Side-chain requirements of a nanobody directed against Cgi121

The target was the EKC/KEOPS complex subunit Cgi121 of Schizosaccharomyces pombe: MILPLFPETQVHVFVYENVSNCAAIHEQLISQNPIYDYAFLDAATILYKKQVYSAIIRALEDRRDEQMKTKTIHSEVILSLSPKTEISSAFRQFSMTKKSKNIVVVKIDSKLTEEEEFERLDKLVEGNRVEFSDEELQKLIDFKVLKKNYKLDPSTLENPLASILSSIALRGYS

The starting binder was a 122-residue nanobody: QVQLVESGGGLVQAGGSLRLSCAASGRTFSDYTMAWFRRAPGKEREFVAAITWEGDSTFYTDSVKGRFTISRDHAKNTVSLQMNSLRPEDTAVYYCAAESYDFGTPSEYDYWGQGTRVTVSA

Backbone model:
Amino acid sequence: MILPLFPETQVHVFVYENVSNCAAIHEQLISQNPIYDYAFLDAATILYKKQVYSAIIRALEDRRDEQMKTKTIHSEVILSLSPKTEISSAFRQFSMTKKSKNIVVVKIDSKLTEEEEFERLDKLVEGNRVEFSDEELQKLIDFKVLKKNYKLDPSTLENPLASILSSIALRGYS
Amino acid sequence: QVQLVESGGGLVQAGGSLRLSCAASGRTFSDYTMAWFRRAPGKEREFVAAITWEGDSTFYTDSVKGRFTISRDHAKNTVSLQMNSLRPEDTAVYYCAAESYDFGTPSEYDYWGQGTRVTVSA
């Protein structure tokens, strides 16, 4: 997929449920295996497609403006999901862990079609691919985790999307 | 101010053992992933072993599995690499590294020591 503001940047987002090998993926990340150059998110932290796209857009804007805080665009996406600027907190809150069961995987700057990228990724992830949709994400979310990550209270529960997107868009401006 | 300092390198014959140590100062690293990397002459730095910030998960590159053991001592704020059954191919400068997270993307180790040399003679 190509975002209108970034016409030369191809982005793919995949969702996997019932992933059995998050520990093995984690090992490859720790060893810096370049085949695993994606952003691996815990799906328990993602409720909306727009949540992911807003983080991607923020990361790409910060790259364009030479304001990135992390060393790669994929790590910047993980930071950009957080309402705060602290890198370690963002990763602890949003990244896949060895105990994760469902994941969202982001590839930025892909030179492959969606199907070609999927074929590569499917060799790495042992799980069931589902559609990247609000319907599927809502089945995988942990609302206790979402509320904690974005500090949602009862007054924001009716429309959490606006509060979440504002947190992503306005980080560092208030 | 965070500083990592390696020690324990030296010259050893093939089949021998060495124990490397990495002392951390300036803060506790109890919530950091600690790793060892090595650089052989004329080669790029490569991953050797890591121990996660929880302290109970360890990872090894295939060529050292069963011969090397990484461990940490939270009270002393140190991480160690026990290297047994050493081979000439293990000759390298060994670096201690740390990052405050171990998830989501290929690791971005933010802290590095200056290295300690290990030479394994045939």

All structures and binding effects described here were predicted by computation, and none was measured. Residues are numbered sequentially along each chain, not by an antibody scheme.

The site comprised a target helix bearing His26, Leu29 and Ile30, the following loop and strand, the Lys71 to Ser75 segment, and the stretch from Ile87 to Lys98. The binder's CDR3 supplied most of the starting contacts, flanked by framework aromatics and acidic residues of CDR1 and CDR2. Each candidate carried substitutions in the working design, the best binder up to that point.

(1) The sequence containing p.Glu54Ser in CDR2 and p.Ser100Pro in CDR3 probably bound more loosely, according to the prediction. Binder Glu54 had formed a salt bridge with target Lys98, whereas the short, neutral serine found no lasting partner. Binder Ser100 had only grazed target Ser88 and Arg92, and proline held no stable contact. The lost charge pair was a plausible cause, and the starting design was retained.

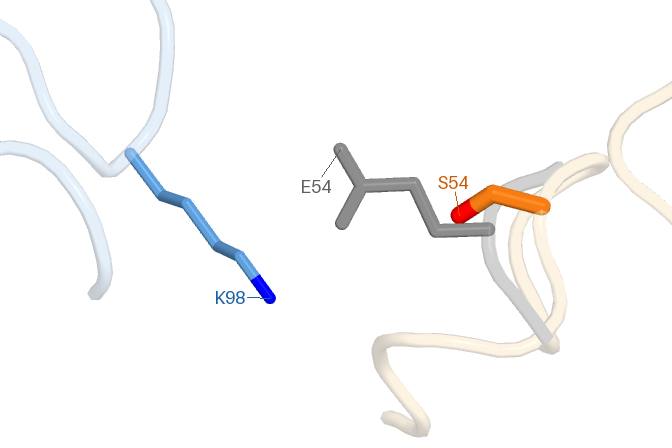
The p.Glu54Ser substitution beside target Lys98, with the old side chain gray, the new one orange and target residues blue, as in all close-ups. These views use one predicted model apiece and draw its polar contacts as dashes; the text follows the consensus of the predictions, so the two can differ.

(2) The predicted affinity conferred by p.Glu54Ser and p.Asp56Gly trailed that of the working design by a wide margin. Both CDR2 carboxylates had lain near target Lys98, Glu54 in a salt bridge and Asp56 in marginal contact. The candidate could not be placed reliably on the target, so any role for lost charge or glycine's flexibility remained conjecture. It was discarded.

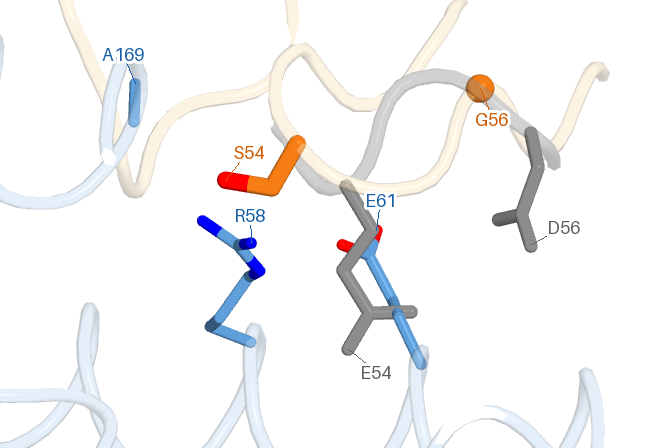
The p.Glu54Ser and p.Asp56Gly substitutions, with the old binder superposed on the new pose and target Arg58, Glu61 and Ala169 drawn.

(3) Taken together, p.Glu54Ser and p.Glu108Asp appeared to disfavor modelled binding strongly. In CDR3, Glu108 had rested against target Lys71 and hydrogen-bonded to its backbone and to target Thr72 and Ser75. No dependable pose emerged afterwards. Aspartate keeps the charge but is one methylene shorter and may have fallen short of these partners, compounding the loss of the Glu54 salt bridge. Neither substitution was kept.

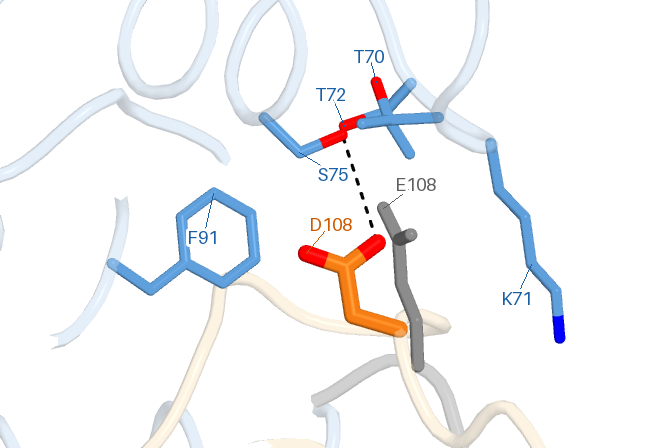
The p.Glu108Asp substitution with target Thr70, Lys71, Thr72, Ser75 and Phe91.

(4) The combination of p.Arg27Phe, p.Ser57Asp, p.Glu99Ala, p.Ser100Pro and p.Ser107Thr was evaluated for its predicted effect on binding, and the call was highly favorable. In CDR2, Asp57 replaced serine's hydrogen bond to target Lys98 with a salt bridge and packing. In CDR3, Pro100 settled against target Ile87, while Thr107 preserved the backbone hydrogen bonds to target Leu29 and Gln32. Binder positions 27 (CDR1) and 99 (CDR3) had no persistent contact before or after. Target Ile30 exchanged packing by binder Phe47 and Ser107 for Thr33 and Ala50, and binder Phe103 reached target Met96. The new charge pair may have helped, but no substitution could be credited alone. All five entered the working design.

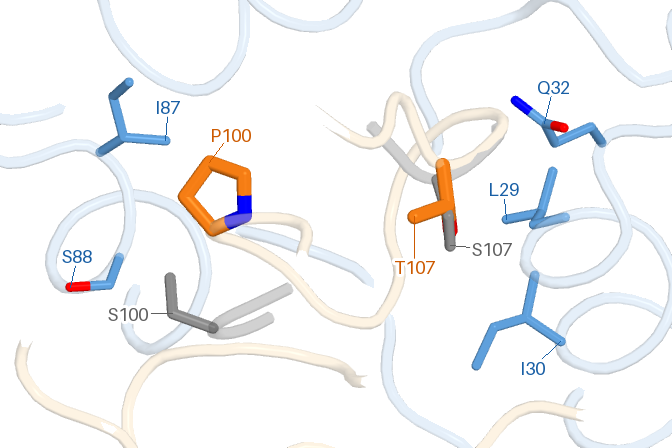
The p.Ser107Thr and p.Ser100Pro substitutions with target Leu29, Ile30, Gln32, Ile87 and Ser88.

(5) The sequence containing p.Tyr101Leu was predicted to bind more loosely. The CDR3 tyrosine had lain against target Phe91, and leucine touched both Phe91 and Ile87. Packing shifted around target Ile30 and Met96, and binder Asp31 approached the like charge of target Glu86. An aromatic ring may suit Phe91 better than a branched aliphatic chain does, and tyrosine was retained.

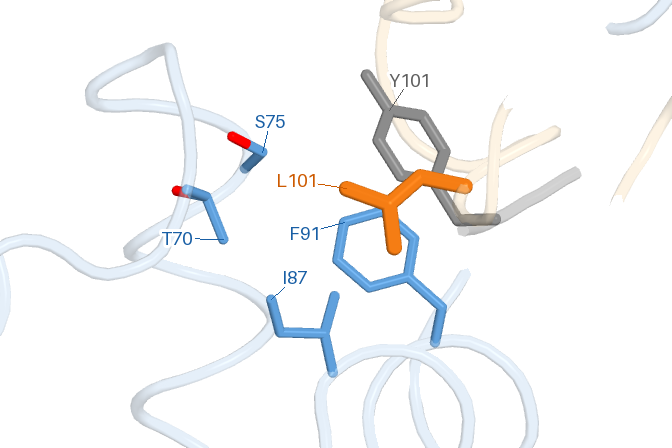
The p.Tyr101Leu substitution with target Thr70, Ser75, Ile87 and Phe91.

(6) The computed affinity conferred by p.Trp53Tyr and p.Phe103Met roughly equalled that of the working design. In CDR2, Trp53 had covered target Ser88, Phe91 and Arg92; tyrosine met only Arg92 but added a hydrogen bond to it. In CDR3, Met103 kept phenylalanine's contacts with target His26, Met96 and Thr97 and lost Leu29 and Lys98. The hydrogen bond and added packing by framework Phe37 and Phe47 may have offset these losses. The working design was unchanged.

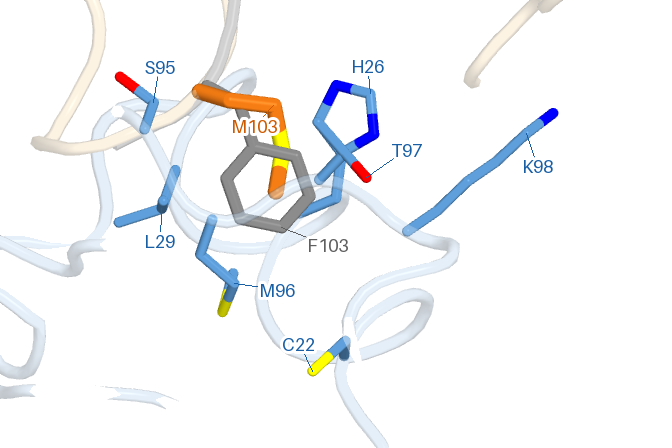
The p.Phe103Met substitution with target Cys22, His26, Leu29 and Ser95 to Lys98.

(7) As a pair, p.Ala99His and p.Pro100Ser appeared to disfavor predicted binding severely and were rejected. Binder Ser100 merely brushed target Ser88 where proline had packed against Ile87, and binder Asp102 lost its backbone hydrogen bond to target His26. Binder His99, like alanine, did not engage the target, but its bulk may have disturbed CDR3 from within.

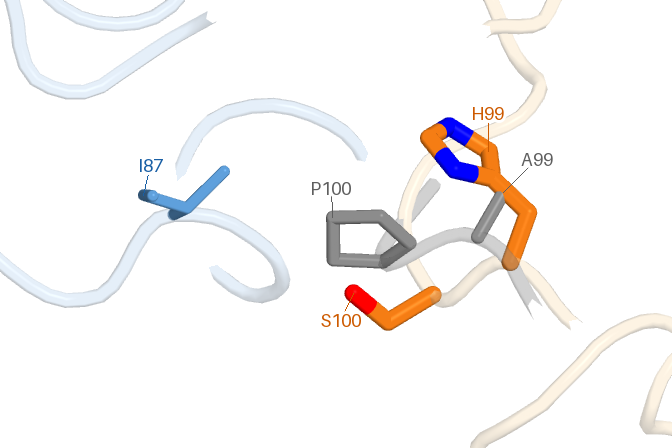
The p.Pro100Ser and p.Ala99His substitutions with target Ile87.

(8) The substitution p.Tyr101Trp was evaluated for its computed effect on binding, and the call was approximately neutral. The larger ring kept target Phe91 and extended to Ile87, while binder Asp31 gained packing and a backbone hydrogen bond with target Arg92. Binder Phe103, however, traded target His26 and Met96 for Phe91, perhaps cancelling the gains. The candidate was not adopted.

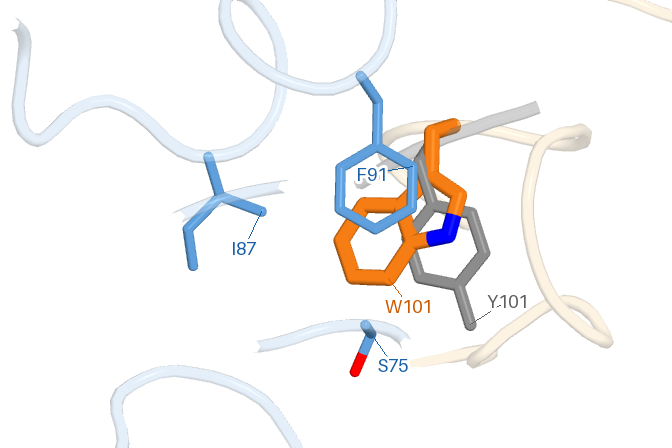
The p.Tyr101Trp substitution with target Ser75, Ile87 and Phe91.

(9) The sequence containing p.Pro100Ser and p.Tyr101Trp was predicted to bind slightly more tightly. Binder Ser100 gave up proline's contact with target Ile87 for a backbone hydrogen bond to Arg92, and the tryptophan lay against target Ser88 as well as Phe91. Binder Asp31 switched from a salt bridge to a backbone hydrogen bond with that same arginine. Since tryptophan alone had been neutral, serine seemed modestly useful beside it, which also cast suspicion on His99 in candidate 7. Both substitutions were carried forward.

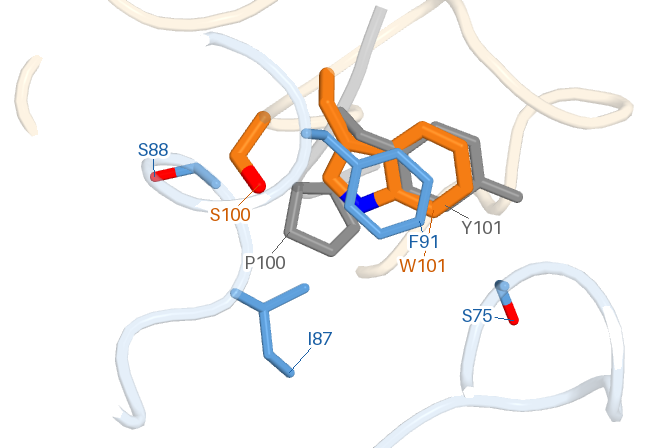
The p.Tyr101Trp and p.Pro100Ser substitutions with target Ser75, Ile87, Ser88 and Phe91.

(10) The expected affinity conferred by p.Trp101Tyr and p.Phe103Trp about matched that of the working design. Binder Trp103 retained target His26 and Met96 to Lys98 and added Cys22, while binder Tyr101 kept target Phe91 but left Ser88. The backbone hydrogen bonds from binder Asp31 and Ser100 to target Arg92 disappeared. There seemed to be room for a larger ring at position 103, but the pair offered no net gain and was set aside.

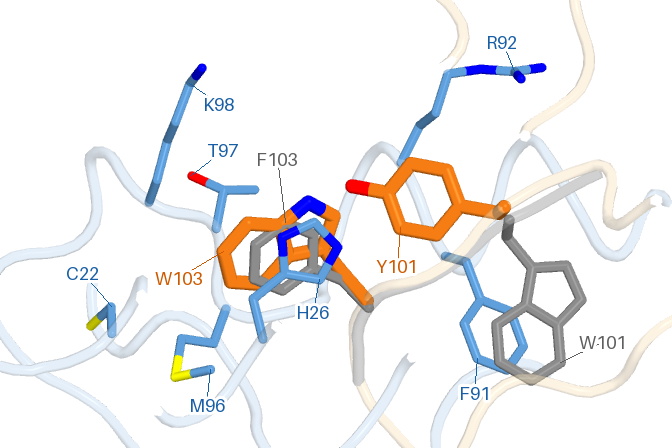
The p.Phe103Trp and p.Trp101Tyr substitutions with target Cys22, His26, Phe91, Arg92 and Met96 to Lys98.

(11) Taken jointly, p.Thr33Pro and p.Trp101Tyr appeared to disfavor computed binding greatly. In CDR1, Thr33 had packed against target Ile30, which proline scarcely reached. Binder Tyr101 met target Ser75, Ile87 and Phe91, and both backbone bonds to target Arg92 were again lost. New salt bridges, from binder Asp31 and Asp110 to target Arg92 and Lys71 respectively, did not compensate. Because tyrosine had been tolerated earlier, backbone restriction by proline was the likelier cause. The pair was dropped.

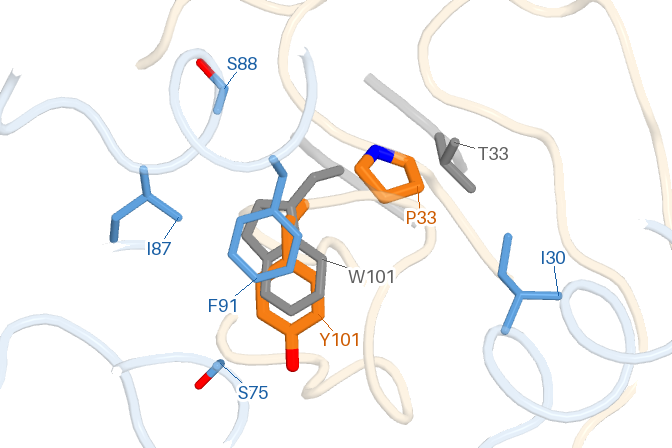
The p.Trp101Tyr and p.Thr33Pro substitutions with target Ile30, Ser75, Ile87, Ser88 and Phe91.

(12) When p.Trp101Tyr and p.Tyr109Ser were evaluated for their predicted effect on binding, the call was strongly unfavorable. In CDR3, Tyr109 had leaned on target Gln32, hydrogen-bonded to the backbone of target Ile30 and made a backbone hydrogen bond to target Lys71. No trustworthy pose was obtained, so the new contacts were unknown. Serine could hardly span the same partners, a more plausible explanation than the aromatic exchange beside target Phe91. The working design stood.

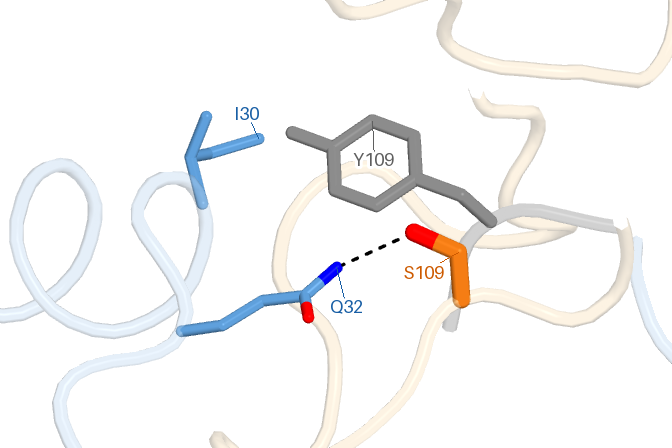
The p.Tyr109Ser substitution with target Ile30 and Gln32.

(13) The sequence containing p.Asp31Glu and p.Thr107Val was modelled as binding more tightly. In CDR1, Glu31 kept aspartate's backbone hydrogen bond to target Arg92. Binder Val107 preserved the backbone bonds to target Leu29 and Gln32, and exchanged threonine's side-chain hydrogen bond for packing against target Leu29 and Ile30, as binder Thr33 and Ala50 released Ile30. A methyl in place of a hydroxyl plausibly suited this aliphatic patch, although the substitutions were not tested separately. Both joined the working design.

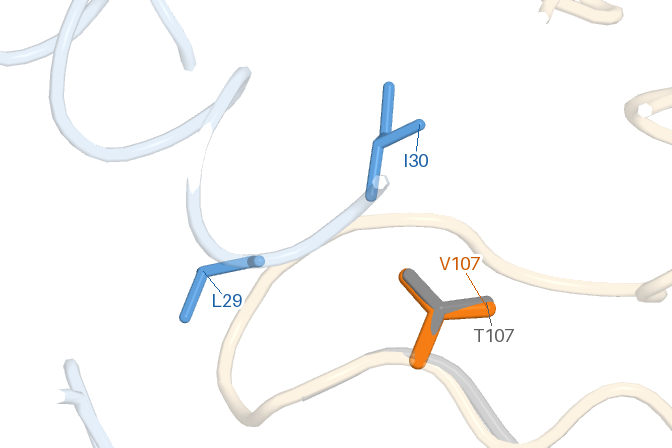
The p.Thr107Val substitution with target Leu29 and Ile30.

(14) Taken on its own, p.Glu108Tyr appeared to disfavor predicted binding. Glutamate had hydrogen-bonded to target Ser75 and to the backbone of target Lys71 and Thr72, whereas tyrosine only rested against Lys71. Binder Glu31 and Ser100 also lost their bonds to target Arg92. Together with candidate 3, this suggested that the polar niche preferred a carboxylate with glutamate's reach, and Glu108 was kept.

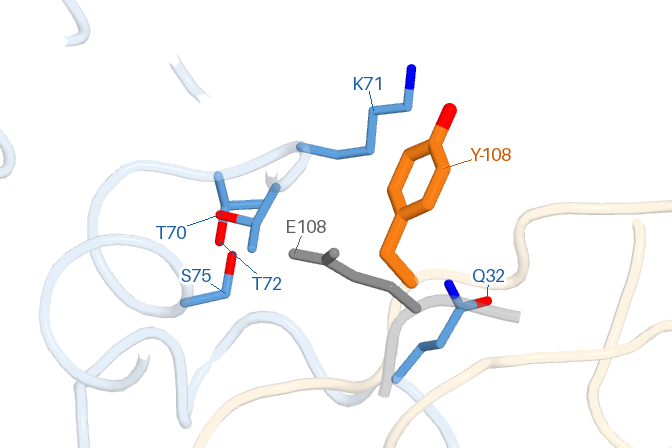
The p.Glu108Tyr substitution with target Gln32, Thr70, Lys71, Thr72 and Ser75.

The best design overall was candidate 13, predicted to bind far better than the start and with a confidently modelled interface. Its net substitutions were p.Arg27Phe, p.Asp31Glu, p.Ser57Asp, p.Glu99Ala, p.Tyr101Trp and p.Ser107Val, giving the sequence: QVQLVESGGGLVQAGGSLRLSCAASGFTFSEYTMAWFRRAPGKEREFVAAITWEGDDTFYTDSVKGRFTISRDHAKNTVSLQMNSLRPEDTAVYYCAAASWDFGTPVEYDYWGQGTRVTVSA

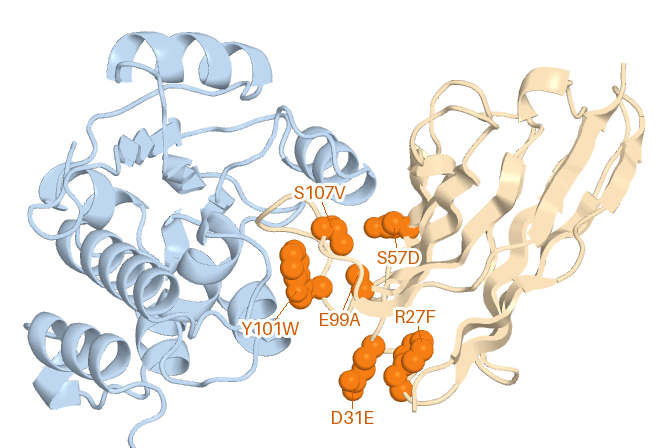
The final complex, with the target pale blue, the binder pale orange and side chains that differ from the start as orange spheres.

The predictions favored an interface carried by CDR3, with backbone hydrogen bonds from binder Asp102, Gly104 and Val107 to target His26, Phe40 and Leu29, respectively. They preferred an aromatic ring at binder position 101 against target Phe91, glutamate at 108 for target Lys71, Thr72 and Ser75, and a large hydrophobic residue at 103, where phenylalanine, methionine and tryptophan all seemed acceptable. On the less direct evidence of combined substitutions, they also favored valine at 107 against target Leu29 and Ile30, tyrosine at 109, serine at 100 beside Trp101, and acidic residues at 54 and 57 near target Lys98. Binder Phe37, Phe47 and Phe59 supplied further packing but were never varied. The predictions argued against leucine at 101 and tyrosine at 108 and, less separably, against stripping acidic residues from CDR2, shortening Glu108 or Tyr109, or placing proline at 33 or histidine at 99.